Biochemist: The target is a rubrerythrin diiron-binding domain-containing protein from Chloroflexota.

Target sequence: MTKRDLSLLDAIRIGMEAEKKAAAFYADAAQQTGNPLGRRLLEQLAEFERHHYRELAALERSLREQGTFIEYTGRTLEMPAPSEVEDVEESNKMSLMGIITKAIETERKAEKRYTDLVEQTTDPAGQSMFERLADEEHTHYLILSKAYWSLNNQGVWNWSV

Starting minibinder: MSARESFERFLRRLPPPVAEKLRQYYRDNGLDPDDADDDAILDALLGLAKKNGLSKEEFDAFLDVEDEERRARRR

Computed backbone of the complex, before any changes:
């Protein structure tokens, strides 16, 4: 195993631990919101990051055991439209603003981690997987940033355009 | 392109009222455009929003420009 191969595997393992921590962070945050829509979003983000962990673990195993990348089909957040949320204020806004700030920062770091992995990878399947992962983390960043504005300015969970 | 040059380009892409709010945020907080990396721009966006300093349209415009500039530098 080359030094480059060990460096890539180490970077993937760092990403795996970061995804595990992100999933736990979102699950804990979901327990702190008093709003059902916010709780559902945070629970979906927790499961999304568990999915990322599982896919990275499969990649790590495939690279270590077979020297091969895997195909990544992607995942979409499945949330109902938040039309009813404008009528229900968040009762725990002050605590949640700091938590959502941390979430946004964590998503930016995750996106950068995957874009850095694209640069470390010459295999087209690996590049495609890491690009898709980066795009998914970017989607989380956008959703959370929009929710941040709505929570701060309107006291409700909303992440639509 | 230097960080300052990137920052000035970023300001030119923002709606003028939003660009002025970003300049004022930097002045008010003693921040240096020479250090304006992607994290600093995000911090400014969230800080302005926390102060109720941005309408939804202004926030979305800032976020869109921030995203486009970040993606452009990635290449």
């Amino acid at each position: 195993m080359t030094k480059r191969d060990l460096s890539l595997l180490d970077a993937i393992r760092i990403g795996m631990e970061a995804e595990k921590k992100a999933a736990a962070f979102y699950a804990d945050a979901a327990q702190q919101t008093g709003n059902p829509l916010g709780r559902r979003l945070l629970e979906q983000l927790a499961e999304f990051e568990r999915h990322h962990y599982r896919e990275l673990a499969a990649l790590e195993r495939s690279l270590r055991e077979q020297g091969t990348f895997i195909e990544y089909t992607g995942r979409t957040l499945e949330m109902p439209a938040p039309s009813e949320v404008e009528d229900v204020e968040e009762s725990n806004k002050m605590s949640l603003m700091g938590i959502i700030t941390k979430a946004i920062e964590t998503e930016r770091k995750a996106e950068k981690r995957y874009t850095d992995l694209v640069e470390q990878t010459t295999d087209p399947a690996g590049q495609s997987m890491f690009e898709r992962l980066a795009d998914e983390e970017h989607t989380h960043y956008l959703i959370l940033s929009k929710a941040y504005w709505s929570l701060n300015n309107q006291g409700v969970w909303n992440w639509s355009v | 392109m230097s960080a300052r040059e990137s920052f000035e380009r970023f300001l030119r892409r923002l709606p003028p009222p939003v660009a002025e709010k970003l300049r004022q945020y930097y002045r008010d907080n003693g921040l240096d455009p020479d250090d304006a990396d992607d994290d600093a721009i995000l911090d400014a966006l969230l800080g302005l929003a926390k102060k109720n300093g941005l309408s939804k349209e202004e926030f979305d415009a800032f976020l869109d420009v921030e995203d486009e500039e970040r993606r452009a530098r990635r290449r």

Structural biologist: All structures and binding changes here are computational predictions, not measurements.

Biochemist: With lysine in place of the binder's Leu46 and proline in place of Ser55, does it still hold the target as well?

Structural biologist: No, its predicted hold is far weaker. Leu46, in helix 3, rests against the target's Ile104 and Tyr148. Lysine leaves them for Thr101 and a salt bridge with Glu105, probably a poor trade for hydrophobic packing. Loop position 55 only grazes the target either way. The starting sequence remains the working design.

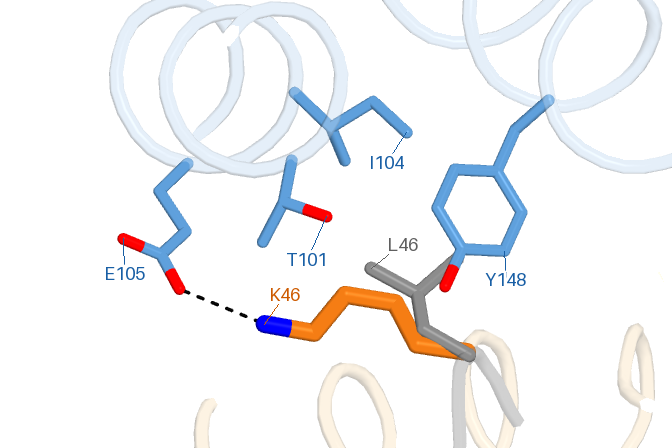
Lysine in place of Leu46 near Ile104, Glu105 and Tyr148, with the old side chain gray, the new orange and target residues blue. In every panel, a dashed line is a polar contact in that particular model; the discussion ignores those that don't recur across predictions.

Biochemist: Would you expect tyrosine in place of Leu46 and tryptophan in place of Ser55 to loosen the hold?

Structural biologist: Yes, the predicted hold loosens greatly, and no reliable arrangement emerges. A ring may not fit where leucine meets the target's Ile104 and Tyr148, though the tryptophan could also contribute.

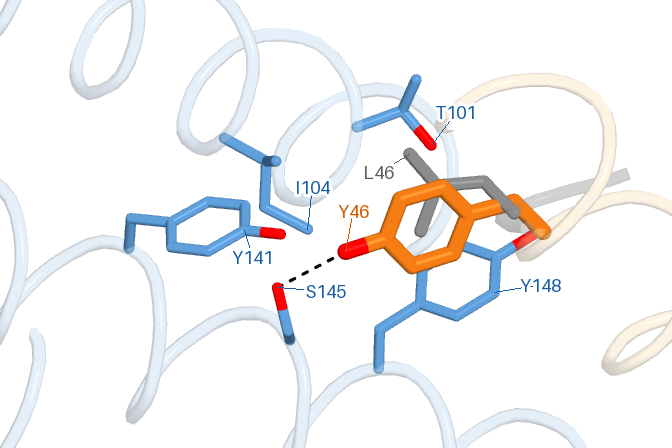
Tyrosine in place of Leu46, near the target's Ile104 and Tyr148.

Biochemist: If we swap in glutamine in place of Arg70 and tyrosine in place of Arg71, does it hold differently?

Structural biologist: Yes, it is predicted to lose hold. These helix 4 arginines form salt bridges with the target's Glu111 and Asp135, respectively, and both touch His138. Glutamine only brushes Arg108, and tyrosine finds no lasting partner. This acidic patch seems to prefer positive charge.

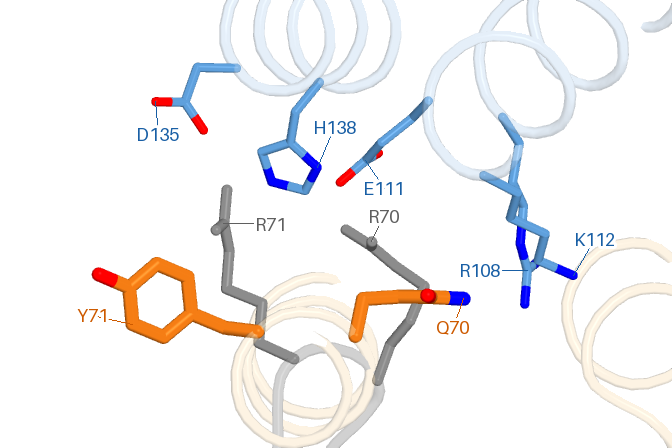
Glutamine and tyrosine in place of Arg70 and Arg71, near the target's Glu111, Asp135 and His138.

Biochemist: Do leucine in place of Lys50, leucine in place of Phe59 and asparagine in place of Arg70 make a better binder?

Structural biologist: No, a far worse one by prediction, with no dependable placement. The mutant removes both the ring lying against the target's Ser145 and Trp149 and the charge pairing with Glu111. Either might matter.

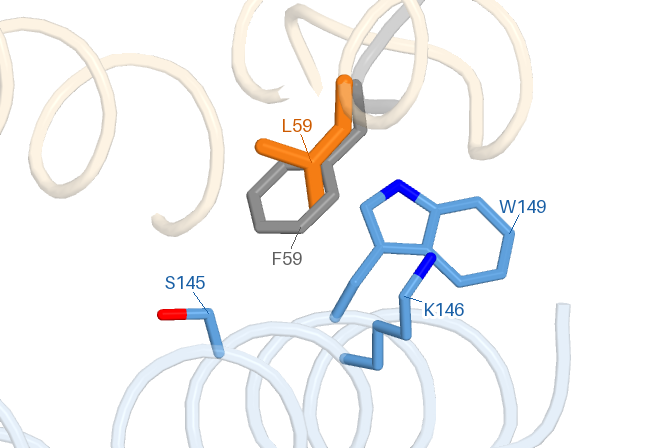
Leucine in place of Phe59 near the target's Ser145 and Trp149, overlaid on the earlier design's pose.

Biochemist: Do leucine in place of Lys50 and arginine in place of Asn52 weaken the interaction?

Structural biologist: No, the predicted interaction tightens. Position 50 keeps its backbone hydrogen bond to the target's Asn152. Loop residue 52, already bonded to Asn152, now engages its backbone, though the arginine sits near the like-charged Lys93. These contacts don't clearly explain the gain, but the mutant becomes the working design.

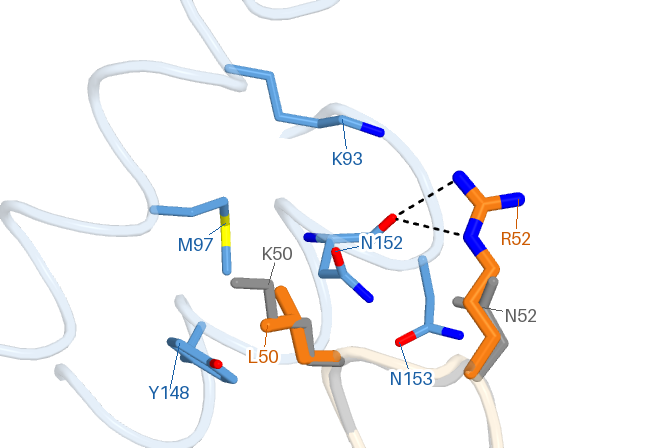
Leucine and arginine in place of Lys50 and Asn52, near the target's Lys93 and Asn152.

Biochemist: With glutamate in place of Leu50 and threonine in place of Phe59, does it hold as well?

Structural biologist: No, the computed hold is much weaker. Glutamate preserves the backbone bond to the target's Asn152. Threonine touches and hydrogen-bonds to Trp149 but loses Ser145, suggesting that a small polar group cannot cover the same surface as phenylalanine.

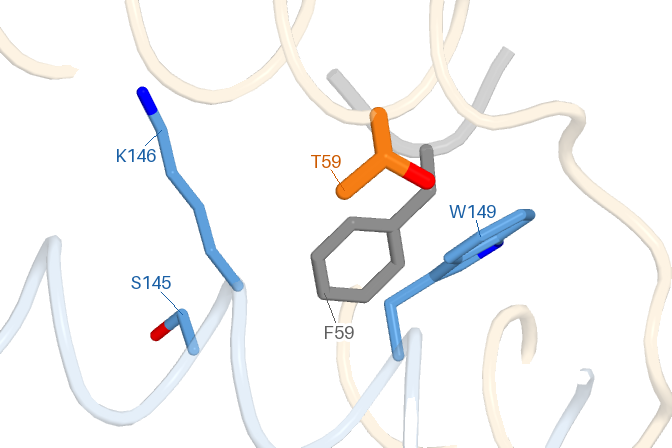
Threonine in place of Phe59, near the target's Ser145 and Trp149.

Biochemist: Would leucine in place of Phe59 and lysine in place of Arg70 loosen the hold?

Structural biologist: Yes, greatly, in the prediction. Leucine also meets the target's Trp149 but misses Ser145. Lysine keeps the Glu111 salt bridge but stops packing against Arg108. Preserving greasiness and charge seems insufficient, so shape probably matters at one or both sites.

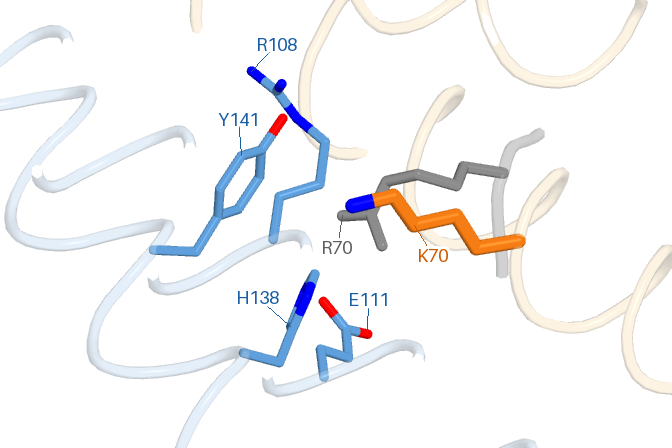
Lysine in place of Arg70, near the target's Arg108 and Glu111.

Biochemist: Does it hold differently with phenylalanine in place of Leu46 and lysine in place of Leu54?

Structural biologist: Yes, predicted binding falls sharply, without a trustworthy docking position. Again a ring may crowd the target's Ile104 and Tyr148. However, the loop's Leu54, whose backbone bonds to Trp149, changes too.

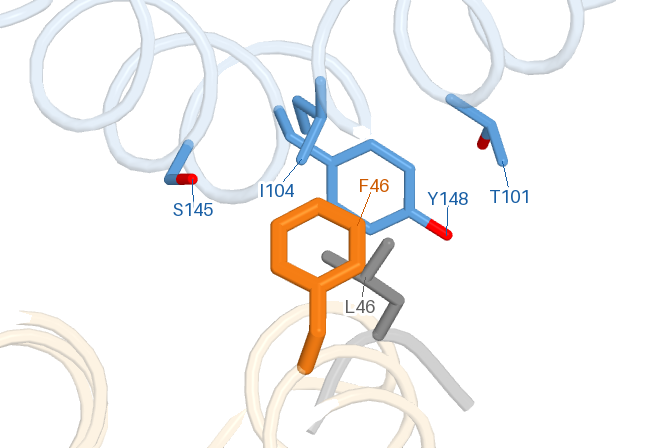
Phenylalanine in place of Leu46 near the target's Ile104 and Tyr148, overlaid on the earlier design's pose.

Biochemist: Do glycine in place of Leu45, arginine in place of Lys56 and phenylalanine in place of Glu66 improve the binder?

Structural biologist: No, it is predicted to be worse. Position 45 has no stable contact either way. In helix 4, arginine stays against the target's Trp149 and adds hydrogen bonds to Ser150 and Gln154. But phenylalanine merely leans on Arg108, giving up glutamate's salt bridge there and its hydrogen bond to Tyr141, which may cost more.

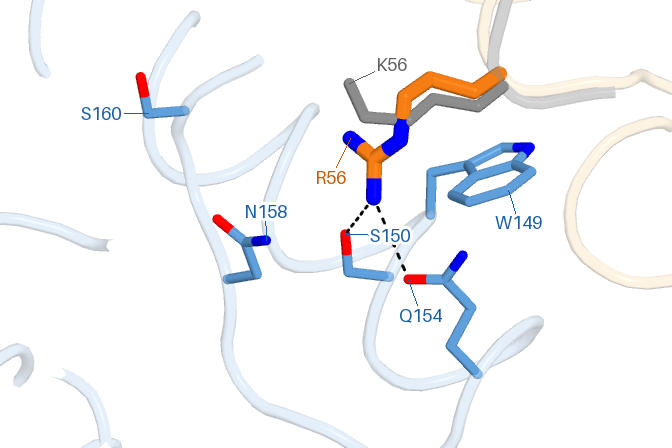
Arginine in place of Lys56, near the target's Trp149, Ser150 and Gln154.

Biochemist: Do threonine in place of Ser2, arginine in place of Lys56 and phenylalanine in place of Glu66 weaken the interaction?

Structural biologist: Yes, the modelled interaction weakens. Position 2 makes no lasting contact. Arginine again bonds to the target's Gln154, while phenylalanine rests on Tyr141 without glutamate's polar links. The repeated pair looks unfavorable, though I cannot separate its members.

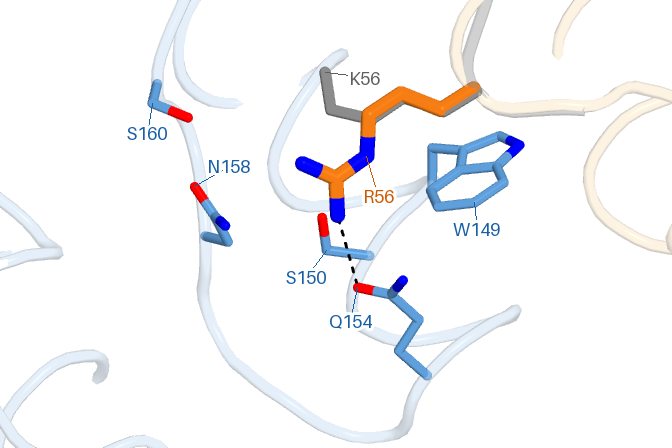
Arginine in place of Lys56, near the target's Trp149 and Gln154.

Biochemist: With phenylalanine in place of Leu54, tyrosine in place of Lys56 and phenylalanine in place of Arg74, does it hold as well?

Structural biologist: No, it is expected to hold less well. Position 54 keeps its backbone bond to the target's Trp149, and tyrosine lies against Trp149 and Val161. Phenylalanine at 74 touches Glu111, Lys112 and Thr115 but forfeits the Glu111 salt bridge, perhaps a poor bargain on such a polar surface.

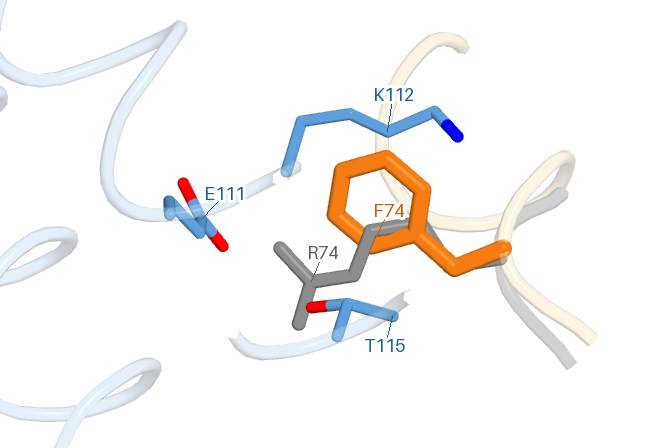
Phenylalanine in place of Arg74, near the target's Glu111, Lys112 and Thr115.

Biochemist: Would you expect aspartate in place of Ile41 and proline in place of Lys56 to loosen the hold?

Structural biologist: Yes, the predicted loss is large, and the binder's position becomes uncertain. Ile41 has no steady target partner, so aspartate might disturb the binder's own fold. Proline removes the lysine lying against the target's Trp149 and could distort the start of helix 4.

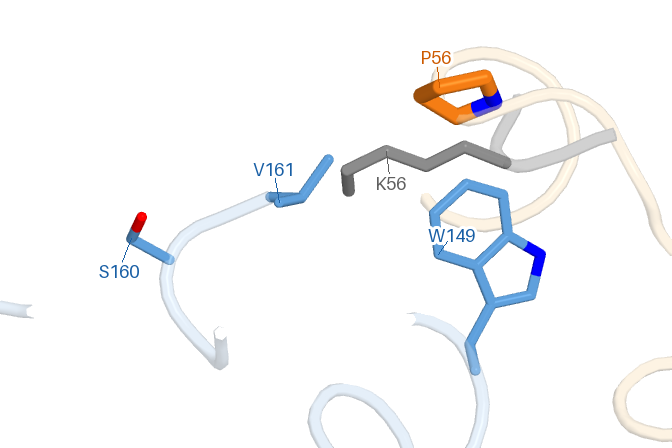
Proline in place of Lys56, near the target's Trp149.

Biochemist: If we swap in glutamine in place of Leu50 and lysine in place of Arg74, does anything change?

Structural biologist: Not really; predicted binding is about the same. The backbone bond from 50 to the target's Asn152 survives, and position 74 switches its salt bridge from Glu111 to Asp135. The acidic patch apparently offers alternative partners. The working design stays as it is.

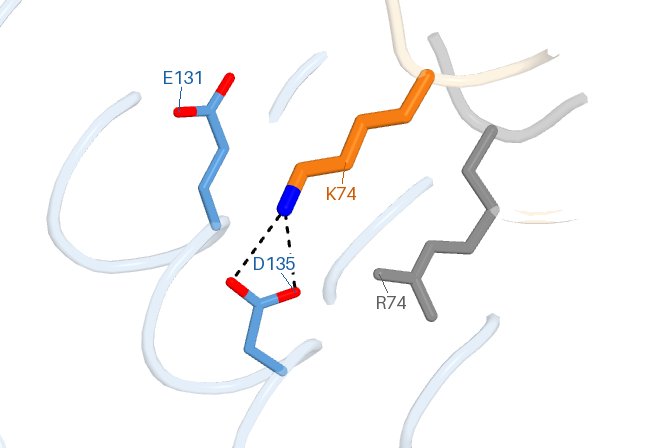
Lysine in place of Arg74 near the target's Glu131 and Asp135, with the old binder overlaid on the new pose.

Biochemist: Do alanine in place of Glu20, alanine in place of Leu42 and lysine in place of Arg71 make a better binder?

Structural biologist: Yes, by prediction they do. Position 20 has no steady contact. Alanine at 42 keeps the target's Arg108 but loses Ile104 and Tyr141. Lysine at 71 lets go of Glu111, Asp135 and His138, while the binder's Arg70 gains packing on His138. Mostly contacts disappear, so they don't explain the improvement. This is the new working design.

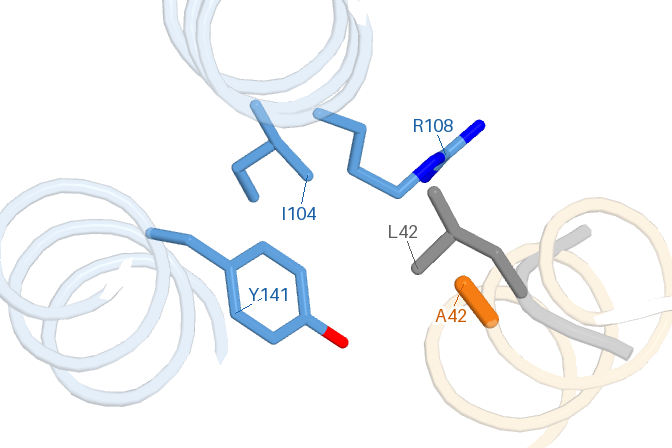
Alanine in place of Leu42, near the target's Ile104, Arg108 and Tyr141.

Biochemist: Do asparagine in place of Arg13, glycine in place of Leu45 and serine in place of Asp67 weaken the interaction?

Structural biologist: No, the computed interaction tightens. Position 13 has no lasting contact, and 45 loses only a faint touch on the target's Tyr141. Serine keeps aspartate's hydrogen bond to His138, and the binder's Arg70 gains one to the backbone of the target's Ala134. A neutral side chain may suit the nearby acidic patch, but no replacement is tested alone. All three enter the working design.

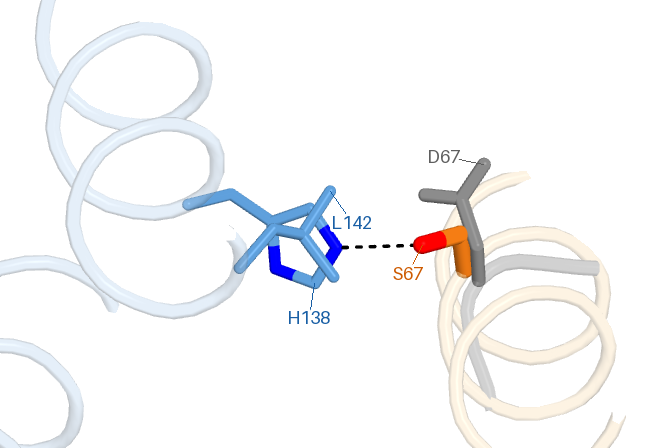
Serine in place of Asp67, near the target's His138 and Leu142.

Biochemist: With alanine in place of Arg27, arginine in place of Leu50 and histidine in place of Glu66, does it hold as well?

Structural biologist: No, the predicted hold is weaker. Position 27 has no steady partner. Arginine retains leucine's contacts with the target's Tyr148 and Asn152. Histidine still bonds to Tyr141 but no longer packs against it, and the binder's Arg70 loses its bond to Ala134. These small shifts leave the cause unclear.

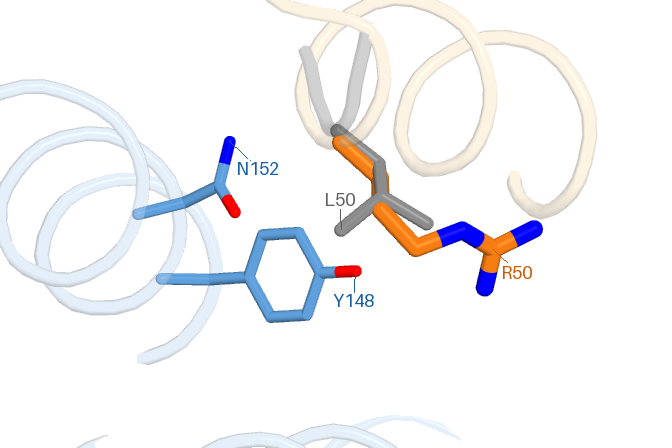
Arginine in place of Leu50, near the target's Tyr148 and Asn152.

Biochemist: Would asparagine in place of Leu50, asparagine in place of Ser55 and tyrosine in place of Ser67 loosen the hold?

Structural biologist: Yes, it loosens in the model. Asparagine at 50 adds a hydrogen bond to the target's Tyr148, and 55 still only skims Trp149. Tyrosine packs against His138 instead of bonding to it, while the binder's Arg70 loses Ala134 and Asp135. The bulky ring may displace that arginine.

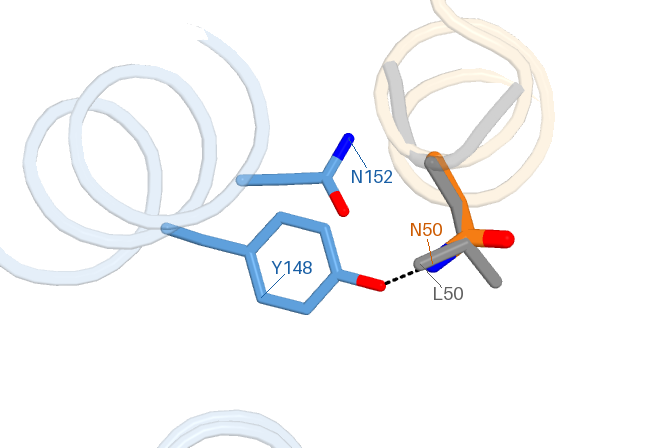
Asparagine in place of Leu50, near the target's Tyr148 and Asn152.

Biochemist: Does it hold differently with tryptophan in place of Asp39, leucine in place of Ala49 and valine in place of Ser55?

Structural biologist: Yes, predicted binding drops steeply, with no convincing arrangement. Tryptophan removes a salt bridge to the target's Arg108. Ala49 nestles against Tyr148 with its backbone bonded to Asn152 and Asn153, so leucine may not fit. Position 55 had little contact to lose.

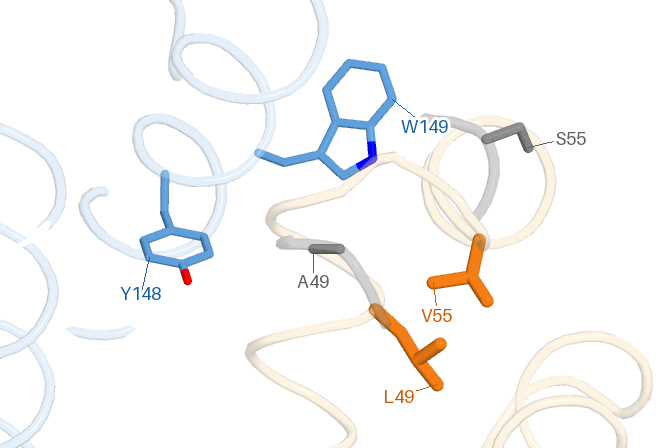
Leucine and valine in place of Ala49 and Ser55 near the target's Tyr148 and Trp149, overlaid on the earlier design's pose.

Biochemist: Which design is best overall?

Structural biologist: The working design carrying Asn13, Ala20, Ala42, Gly45, Leu50, Arg52, Ser67 and Lys71. It is predicted to bind far better than the start, with a confidently modelled interface.

Final sequence: MSARESFERFLRNLPPPVAAKLRQYYRDNGLDPDDADDDAIADAGLGLALKRGLSKEEFDAFLDVESEERKARRR

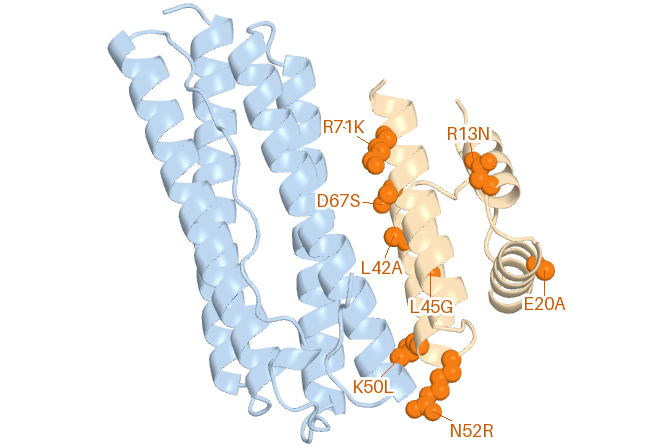
The final complex, with the target pale blue, the binder pale orange and side chains differing from the start as orange spheres.

Biochemist: What does this target want from a binder?

Structural biologist: Replacements came in groups, so individual preferences are inferences. The predictions favor a close-fitting hydrophobic center: the binder's Leu46, Ala49 and Leu50 around the target's Tyr148, Phe59 against Ser145 and Trp149, and Leu63 against Tyr141 and Leu142. Backbone hydrogen bonds from binder positions 49, 50 and 54 secure the target's Asn152 and Trp149, with Arg52 and Lys56 alongside.

Around that center they favor complementary polar groups: the binder's Asp39 and Asp43 facing the target's Arg108, Glu66 bonding to Tyr141, and a small serine at 67 bonding to His138. The acidic patch of Glu111 and Asp135 suits arginine at 70 and either arginine or lysine at 74.

They argue against rings or charge at binder position 46, smaller side chains at 59, extra bulk at 49 or 67, and aromatics replacing the charged residues at 66 or 74. Added hydrogen bonds or packing do not by themselves promise better predicted binding.